Student: How does a nanobody grip a surface where greasy side chains lie among charged ones and exposed backbone? That is the problem at this site on the chemotaxis protein CheW from a Leptospiraceae bacterium.

The target sequence: MTRSQYLTFHLGSEDYGIEILNVKEIIQYSGVTNVPRTPDYVLGVINLRGNVVPVLDLLNLFGEDHIRQTKRTCIIIVEIEDAGEAMQAGLIVDEVDEVIGLGPDEIEKAPSFGSGTRTRFIKAMGKLGERFIILLDLTRIIAPDELHVFKDEGGGD

The starting nanobody, numbered sequentially along its chain: QVQLVESGGGLVQAGGSLRLSCAASGSILDINTMGWYRQAPGKQRDFLAVIGRSGRTDYADSVKGRFTISRDNAKNTAYLQMNSLKVEDTAVYYCAALDRGGVPSFYWGQGTQVTVSS

Structure prediction before any mutation:
């Protein structure tokens, strides 16, 4: 059982966490370029030092309304390696909170939460004192299969 | 906005010691958490140690007892004292910090090489 470090953030009415090793940087939200024919949860793209990075609206991905932007709104730039390829995305969130460590005794495997869209993206629940933190599975959020679906929705008939 | 500069890496004999430093600089700093990580060739980046603003620490089991993290809040600097070094400790060592000054920001340093020879 391995202790891991998580970046926590507020999104909607809940607290979420992602593994810190997948976080590249956090930037202030200042707009995106809209890209036609993408799923609703793809808010748009940004130019990050010459690279085009999709920005994902996690609330919309989870089946809720789009995130409401404020002066605290941030984009968390994450990266994973899948099949030897690095994949980057931005996650738009209400506010970044802190970095915490969670060990096995503080993490519960995510039992069935029913059939909601959000549950496929949850890897576990963390408990820190009285707080519950929803630990996300980044691979499921930005996996090649999800990107492949986007390409299949292109201008073809 | 925030820059992290690691120093103190280099070549050391097994059984020796090194002290790494990570200095954070910027206009408006409120460094919440600082930590040290490493990546050996062909491996994923591993967590080593983290220290919060209050001085609370947490360590990976693999380095507990040999490595000590500390910080100097006045200098916005974290240190990693590494004792009883082994060949297996050879890696690029990275600093990371969460800054809550102004817009919250998270940064990785560029890394510093530590090589432990037998």
């Amino acid at each position: 059982m391995t202790r891991s470090q998580y970046l926590t953030f507020h999104l909607g009415s809940e607290d979420y966490g992602i593994e810190i090793l997948n976080v590249k940087e956090i930037i202030q939200y200042s707009g995106v370029t809209n890209v036609p024919r993408t799923p609703d949860y793809v808010l748009g793209v940004i130019n990050l030092r010459g690279n085009v990075v999709p920005v994902l609206d996690l609330l919309n991905l989870f089946g809720e309304d789009h995130i409401r932007q404020t002066k605290r709104t941030c984009i968390i730039i994450v990266e994973i390696e899948d099949a030897g390829e690095a994949m980057q995305a931005g996650l738009i969130v209400d506010e970044v909170d802190e970095v915490i460590g969670l060990g096995p005794d503080e993490i519960e495997k995510a039992p069935s939460f029913g059939s909601g869209t959000r549950t496929r993206f949850i890897k576990a629940m963390g408990k820190l004192g009285e707080r519950f933190i929803i630990l996300l599975d980044l691979t499921r959020i930005i996996a090649p299969d999800e990107l492949h679906v986007f390409k299949d929705e292109g201008g073809g008939d | 906005q925030v820059q992290l500069v690691e120093s103190g890496g280099g070549l050391v004999q097994a059984g020796g010691s090194l002290r790494l430093s990570c200095a954070a600089s910027g206009s408006i700093l409120d460094i919440n958490t600082m930590g040290w990580y490493r990546q050996a060739p062909g491996k994923q980046r591993d967590f080593l140690a983290v220290i919060g603003r209050s001085g609370r620490t947490d360590y990976a089991d693999s380095v507990k007892g040999r490595f000590t993290i500390s910080r100097d809040n006045a200098k916005n600097t974290a240190y990693l004292q590494m004792n009883s070094l082994k060949v297996e400790d050879t890696a690029v060592y990275y600093c990371a910090a969460l800054d809550r000054g102004g817009v919250p920001s998270f940064y990785w340093g560029q890394g510093t090489q530590v090589t432990v020879s037998s």

Tutor: Burying hydrophobic groups generally pays, while polar groups need partners to replace the water they lose. All structures and outcomes here are model predictions, not experimental findings.

Student: Round one edits the binder's CDR3 with Leu98→Arg + Val103→Tyr. What happens?

Tutor: Predicted binding is reduced. Leu98 originally rests against target Leu7, Glu98 and Val99, and Val103 against target Gln28, but the variant has no reliable placement. A charge may suit that partly hydrophobic patch poorly, though either edit could be responsible.

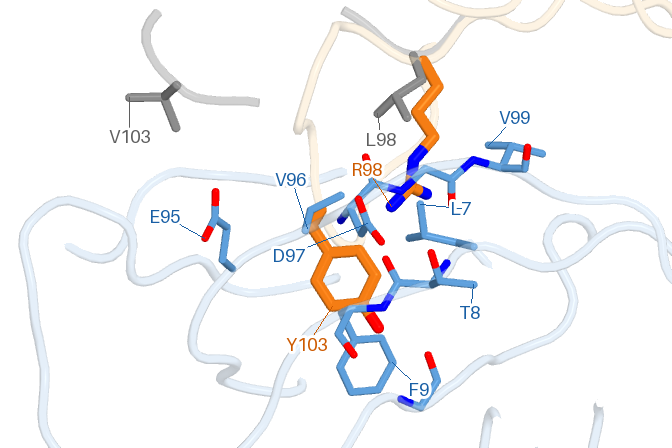
Leu98→Arg + Val103→Tyr is overlaid on the earlier pose near target Leu7, Glu98 and Val99, with old side chains gray, new ones orange and target residues blue. The close-ups each come from a single predicted structure, whose polar contacts are dashed; the text follows the consensus of the predictions, so the two can differ.

Student: What about Asp58→Gly in CDR2?

Tutor: Predicted affinity falls. The aspartate lies against target Arg3, forms a salt bridge with it and hydrogen-bonds to target Gln5. Glycine has no side chain for these jobs, which may explain why the variant's position is uncertain.

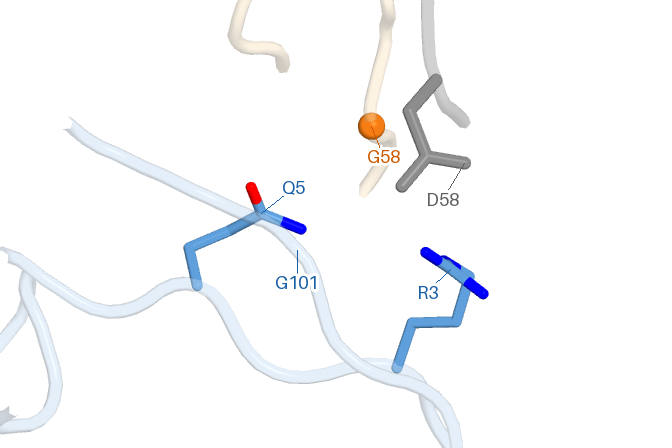
Asp58→Gly is shown with target Arg3, Gln5 and Gly101.

Student: And Ser105→Thr in CDR3?

Tutor: This variant is predicted to bind more weakly. Serine only grazes target Ile26, yet with threonine no dependable complex emerges. So faint a contact does not explain the loss.

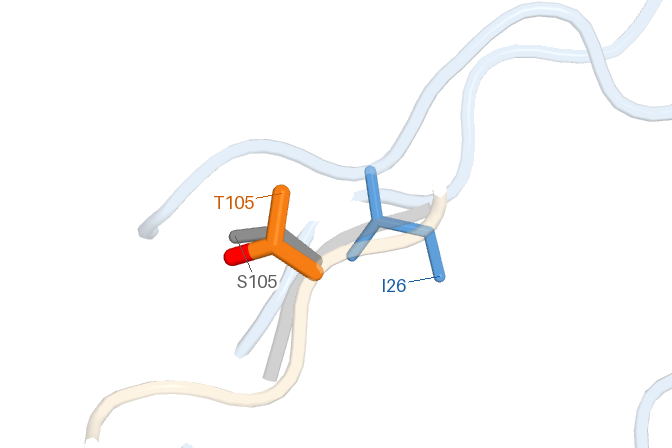
Ser105→Thr appears beside target Ile26.

Student: What does Thr33→Ile do in CDR1?

Tutor: It is predicted to diminish binding. Threonine sits against target Val99, whereas the isoleucine variant cannot be placed reliably. A greasier side chain might seem a natural partner for valine, but perhaps there is too little room. The starting design remains the running best.

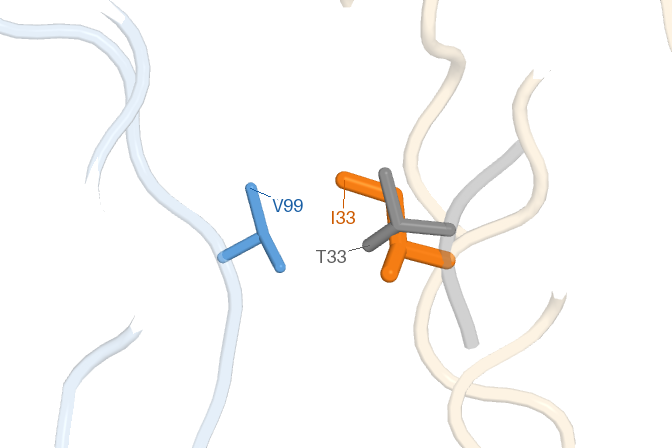
Thr33→Ile is drawn next to target Val99.

Student: Round five combines Asn32→His in CDR1 with an edit in CDR3, giving Asn32→His + Pro104→Ala. How does it fare?

Tutor: Predicted binding is greatly improved, and both edits enter the running best. Asn32 brushes target Glu98, while histidine has no lasting target contact. Alanine keeps proline's contact with target Val96. Removing the proline ring may let CDR3 settle more comfortably, but the contacts do not explain the gain, and neither edit can be credited alone.

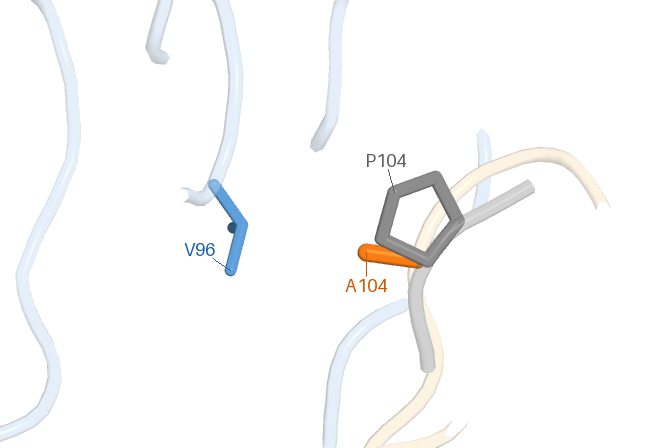
Pro104→Ala is shown with target Val96.

Student: From there, what about Ala104→Trp + Phe106→Val?

Tutor: Predicted affinity falls sharply. In the running best, Ala104 meets target Val96, and Phe106 covers target Ile20, Val23 and Ile26. The variant has no trustworthy binding arrangement. Tryptophan may crowd one spot while valine underfills the other, although this round cannot separate the two.

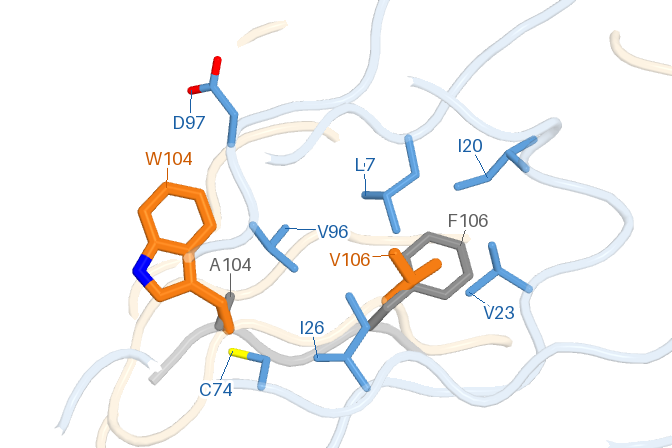
Ala104→Trp + Phe106→Val is overlaid on the earlier pose near target Ile20, Val23, Ile26 and Val96.

Student: What comes of Arg100→Leu in CDR3?

Tutor: Predicted affinity rises, so leucine is carried forward. Arginine makes a salt bridge with target Glu95 and a hydrogen bond to the backbone of target Asp97, while leucine merely skims target Val96 and Asp97. The contacts alone do not account for this. Possibly arginine's bonds fail to repay the cost of dehydrating and immobilizing its long, charged side chain.

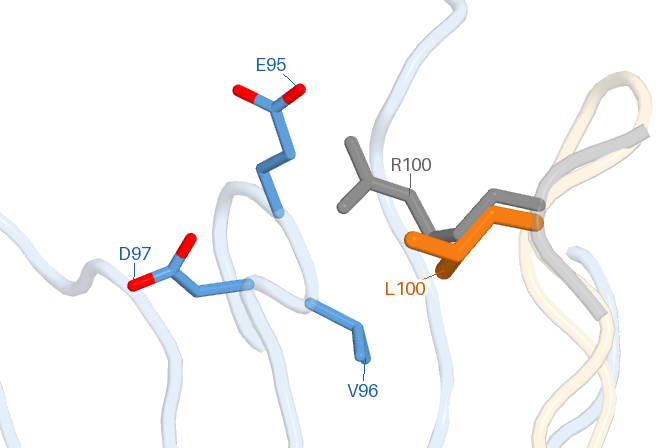
Arg100→Leu appears with target Glu95, Val96 and Asp97.

Student: How does Asp58→Asn compare with that running best?

Tutor: It is predicted to bind far more weakly. Asparagine still leans on target Arg3, but both the salt bridge and the hydrogen bond to target Gln5 disappear. Since the two side chains are similar in size, this round and the glycine round together suggest that the negative charge matters.

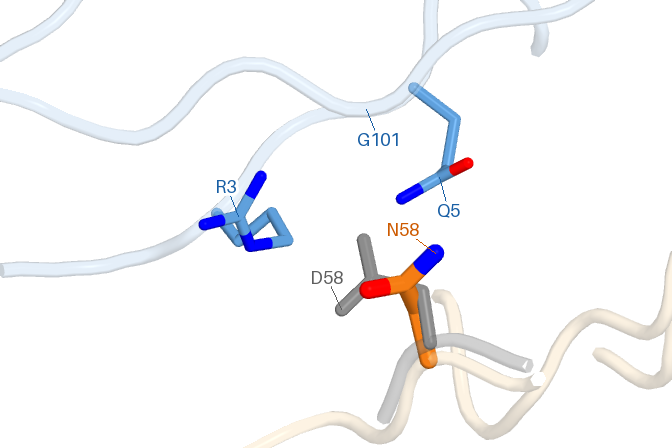
Asp58→Asn is drawn with target Arg3, Gln5 and Gly101.

Student: Round nine is Phe106→Asn. What is the result?

Tutor: Predicted binding is greatly reduced. The ring in the running best lies across target Ile20, Val23, Glu25 and Ile26, and with asparagine the binder's placement becomes unreliable. A small polar amide is probably a poor cover for this largely hydrophobic patch.

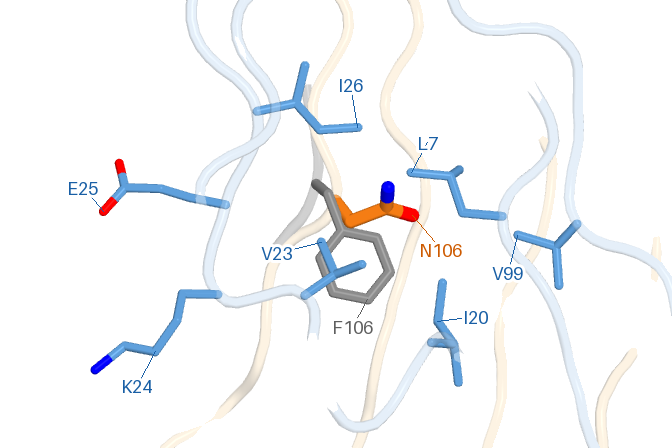
Phe106→Asn is overlaid on the earlier pose among target Ile20, Val23, Glu25 and Ile26.

Student: And Phe106→Ser?

Tutor: Predicted affinity again falls steeply. No convincing complex replaces the one built around the ring. Serine is smaller still and also polar, so it presumably leaves the same target side chains uncovered.

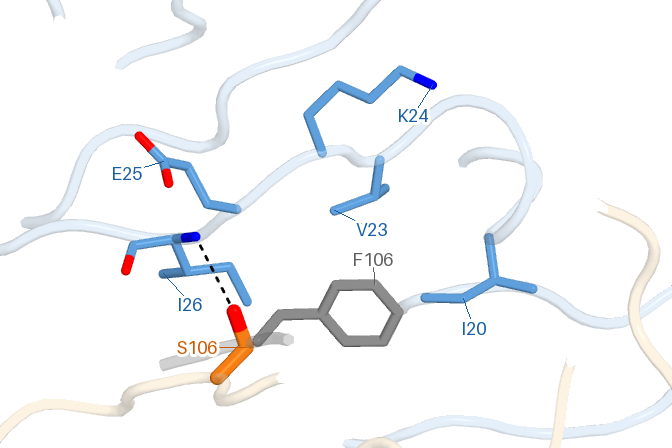
Phe106→Ser is shown near target Ile20, Val23, Glu25 and Ile26.

Student: What happens with Ser105→Val + Phe106→Val?

Tutor: The pair is predicted to diminish binding greatly. Serine's light touch on target Ile26 and phenylalanine's broad contact give way to an uncertain arrangement. Valine is hydrophobic, so size or shape may also matter at binder position 106. However, both rounds with valine there include another edit.

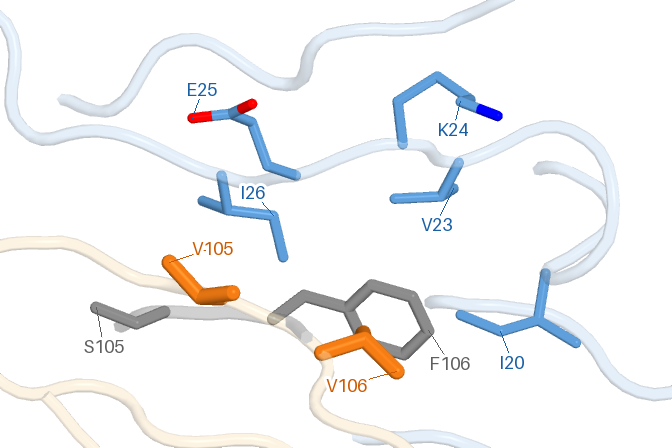
Ser105→Val + Phe106→Val appears with target Ile20, Val23 and Ile26.

Student: What about Tyr59→Ser in CDR2?

Tutor: Predicted binding is reduced. Tyrosine just reaches target Arg3, and serine makes no persistent target contact. That small difference explains little, though the ring might support the part of the binder that presents Asp58.

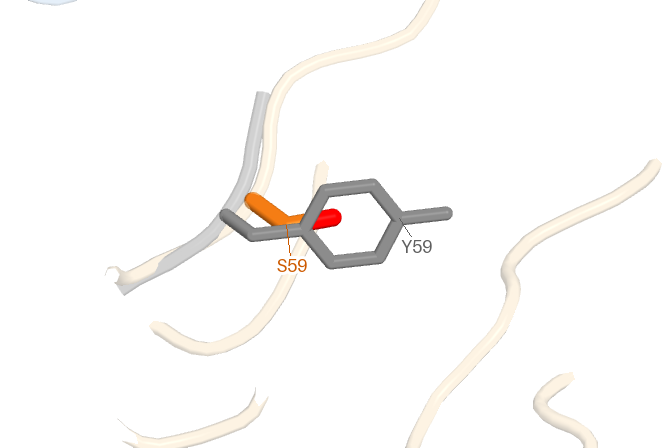
Tyr59→Ser is shown with no target residue close enough to draw.

Student: Round thirteen makes Val103→Gln + Ser105→Ile. How does that go?

Tutor: The variant is predicted to bind much more weakly. Glutamine keeps valine's contact with target Gln28, and isoleucine grazes target Ile26 as serine does. Elsewhere, however, binder Leu98 loses its contact with target Leu7. The edits may shift CDR3, with neither singled out as the cause.

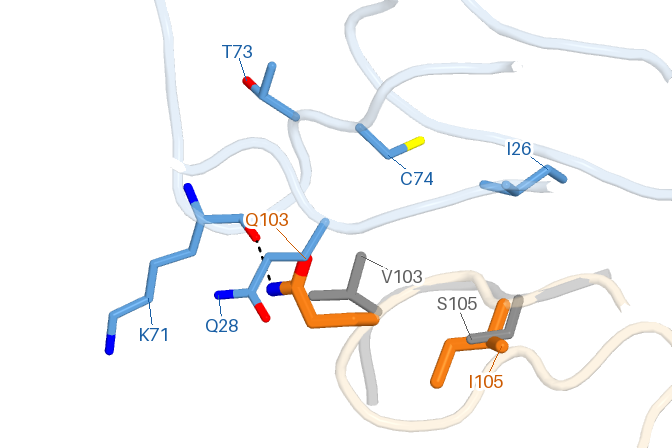
Val103→Gln + Ser105→Ile is drawn near target Ile26 and Gln28.

Student: And Ser105→Arg?

Tutor: Predicted binding is essentially unchanged, and the running best keeps serine. Both side chains make only glancing contact with target Ile26. Since arginine is tolerated, bulk alone seems an unlikely problem here. Threonine, valine and isoleucine all branch next to the backbone, which might disturb the loop, but only threonine is tested alone.

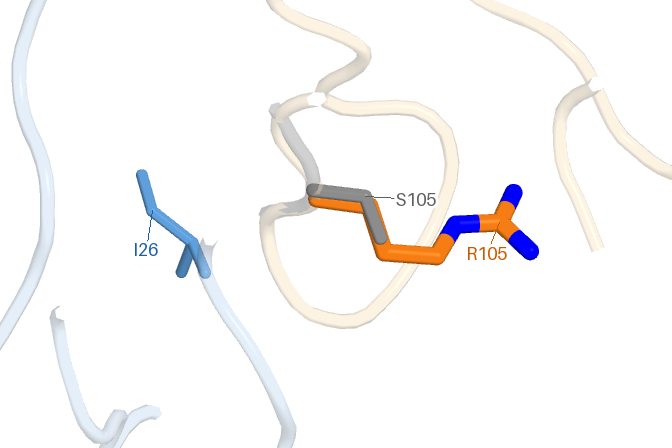
Ser105→Arg appears beside target Ile26.

Student: What does Gly52→Lys do in CDR2?

Tutor: It is predicted to boost binding, and it joins the running best. Glycine has no stable target contact, whereas lysine forms a salt bridge with target Glu98 and a hydrogen bond to the backbone of target Val99. Binder Trp108 also gains contact with target Ile20. Lysine's reach and positive charge probably let it engage partners that glycine cannot.

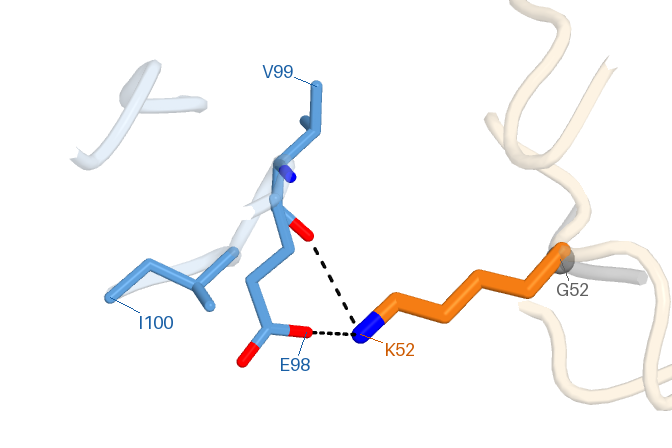
Gly52→Lys is shown with target Glu98, Val99 and Ile100.

Student: What about Asp58→Ser + Leu100→Phe?

Tutor: Predicted affinity falls. Phenylalanine rests more fully against target Val96 than leucine does, but serine only brushes target Arg3 and Gln5, without aspartate's salt bridge or hydrogen bond. Binder Trp108 also loses contact with target Ile20. The earlier rounds make the missing aspartate a plausible cause, while phenylalanine's own effect remains unknown.

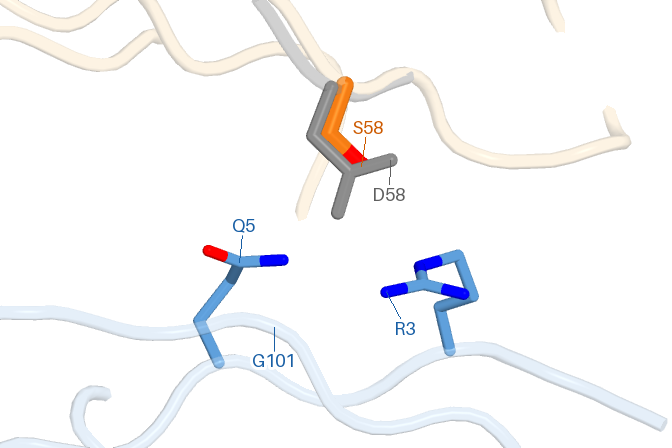
Asp58→Ser is drawn with target Arg3, Gln5 and Gly101.

Student: Which design is best overall?

Tutor: The one carrying Asn32→His + Gly52→Lys + Arg100→Leu + Pro104→Ala. It is predicted to bind far more tightly than the start, and its interface is modelled with confidence.

Its sequence: QVQLVESGGGLVQAGGSLRLSCAASGSILDIHTMGWYRQAPGKQRDFLAVIKRSGRTDYADSVKGRFTISRDNAKNTAYLQMNSLKVEDTAVYYCAALDLGGVASFYWGQGTQVTVSS

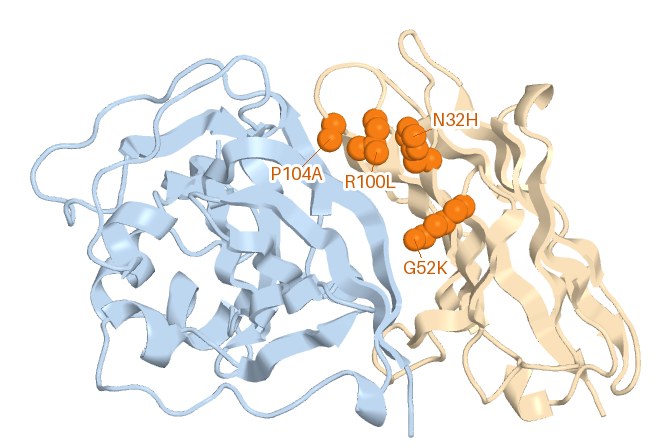
The whole final complex shows the target in pale blue and the binder in pale orange, with side chains that differ from the start as orange spheres.

Student: So what does this target want from a binder?

Tutor: The predictions favor hydrophobic cover supported by well-placed charges. At binder position 106, that means a large nonpolar side chain, phenylalanine, over target Ile20, Val23 and Ile26. In CDR2, it means negative Asp58 facing target Arg3 and Gln5, and positive Lys52 reaching target Glu98.

Binder Leu98 covers target Leu7 and Val99, and binder Val103 meets target Gln28, though neither is edited alone. In the framework, Tyr37, Arg45 and Trp108 gather around target Leu21, and Phe47 meets target Gln5, but no round tests alternatives there.

The predictions also favor leucine over arginine at binder position 100, so a salt bridge is not automatically worth keeping. They favor binder His32 and Ala104 as a pair, along with retaining Thr33 and Tyr59. In the binder, they argue against shrinking Phe106, neutralizing Asp58 and, more tentatively, placing a side chain that branches next to the backbone at position 105.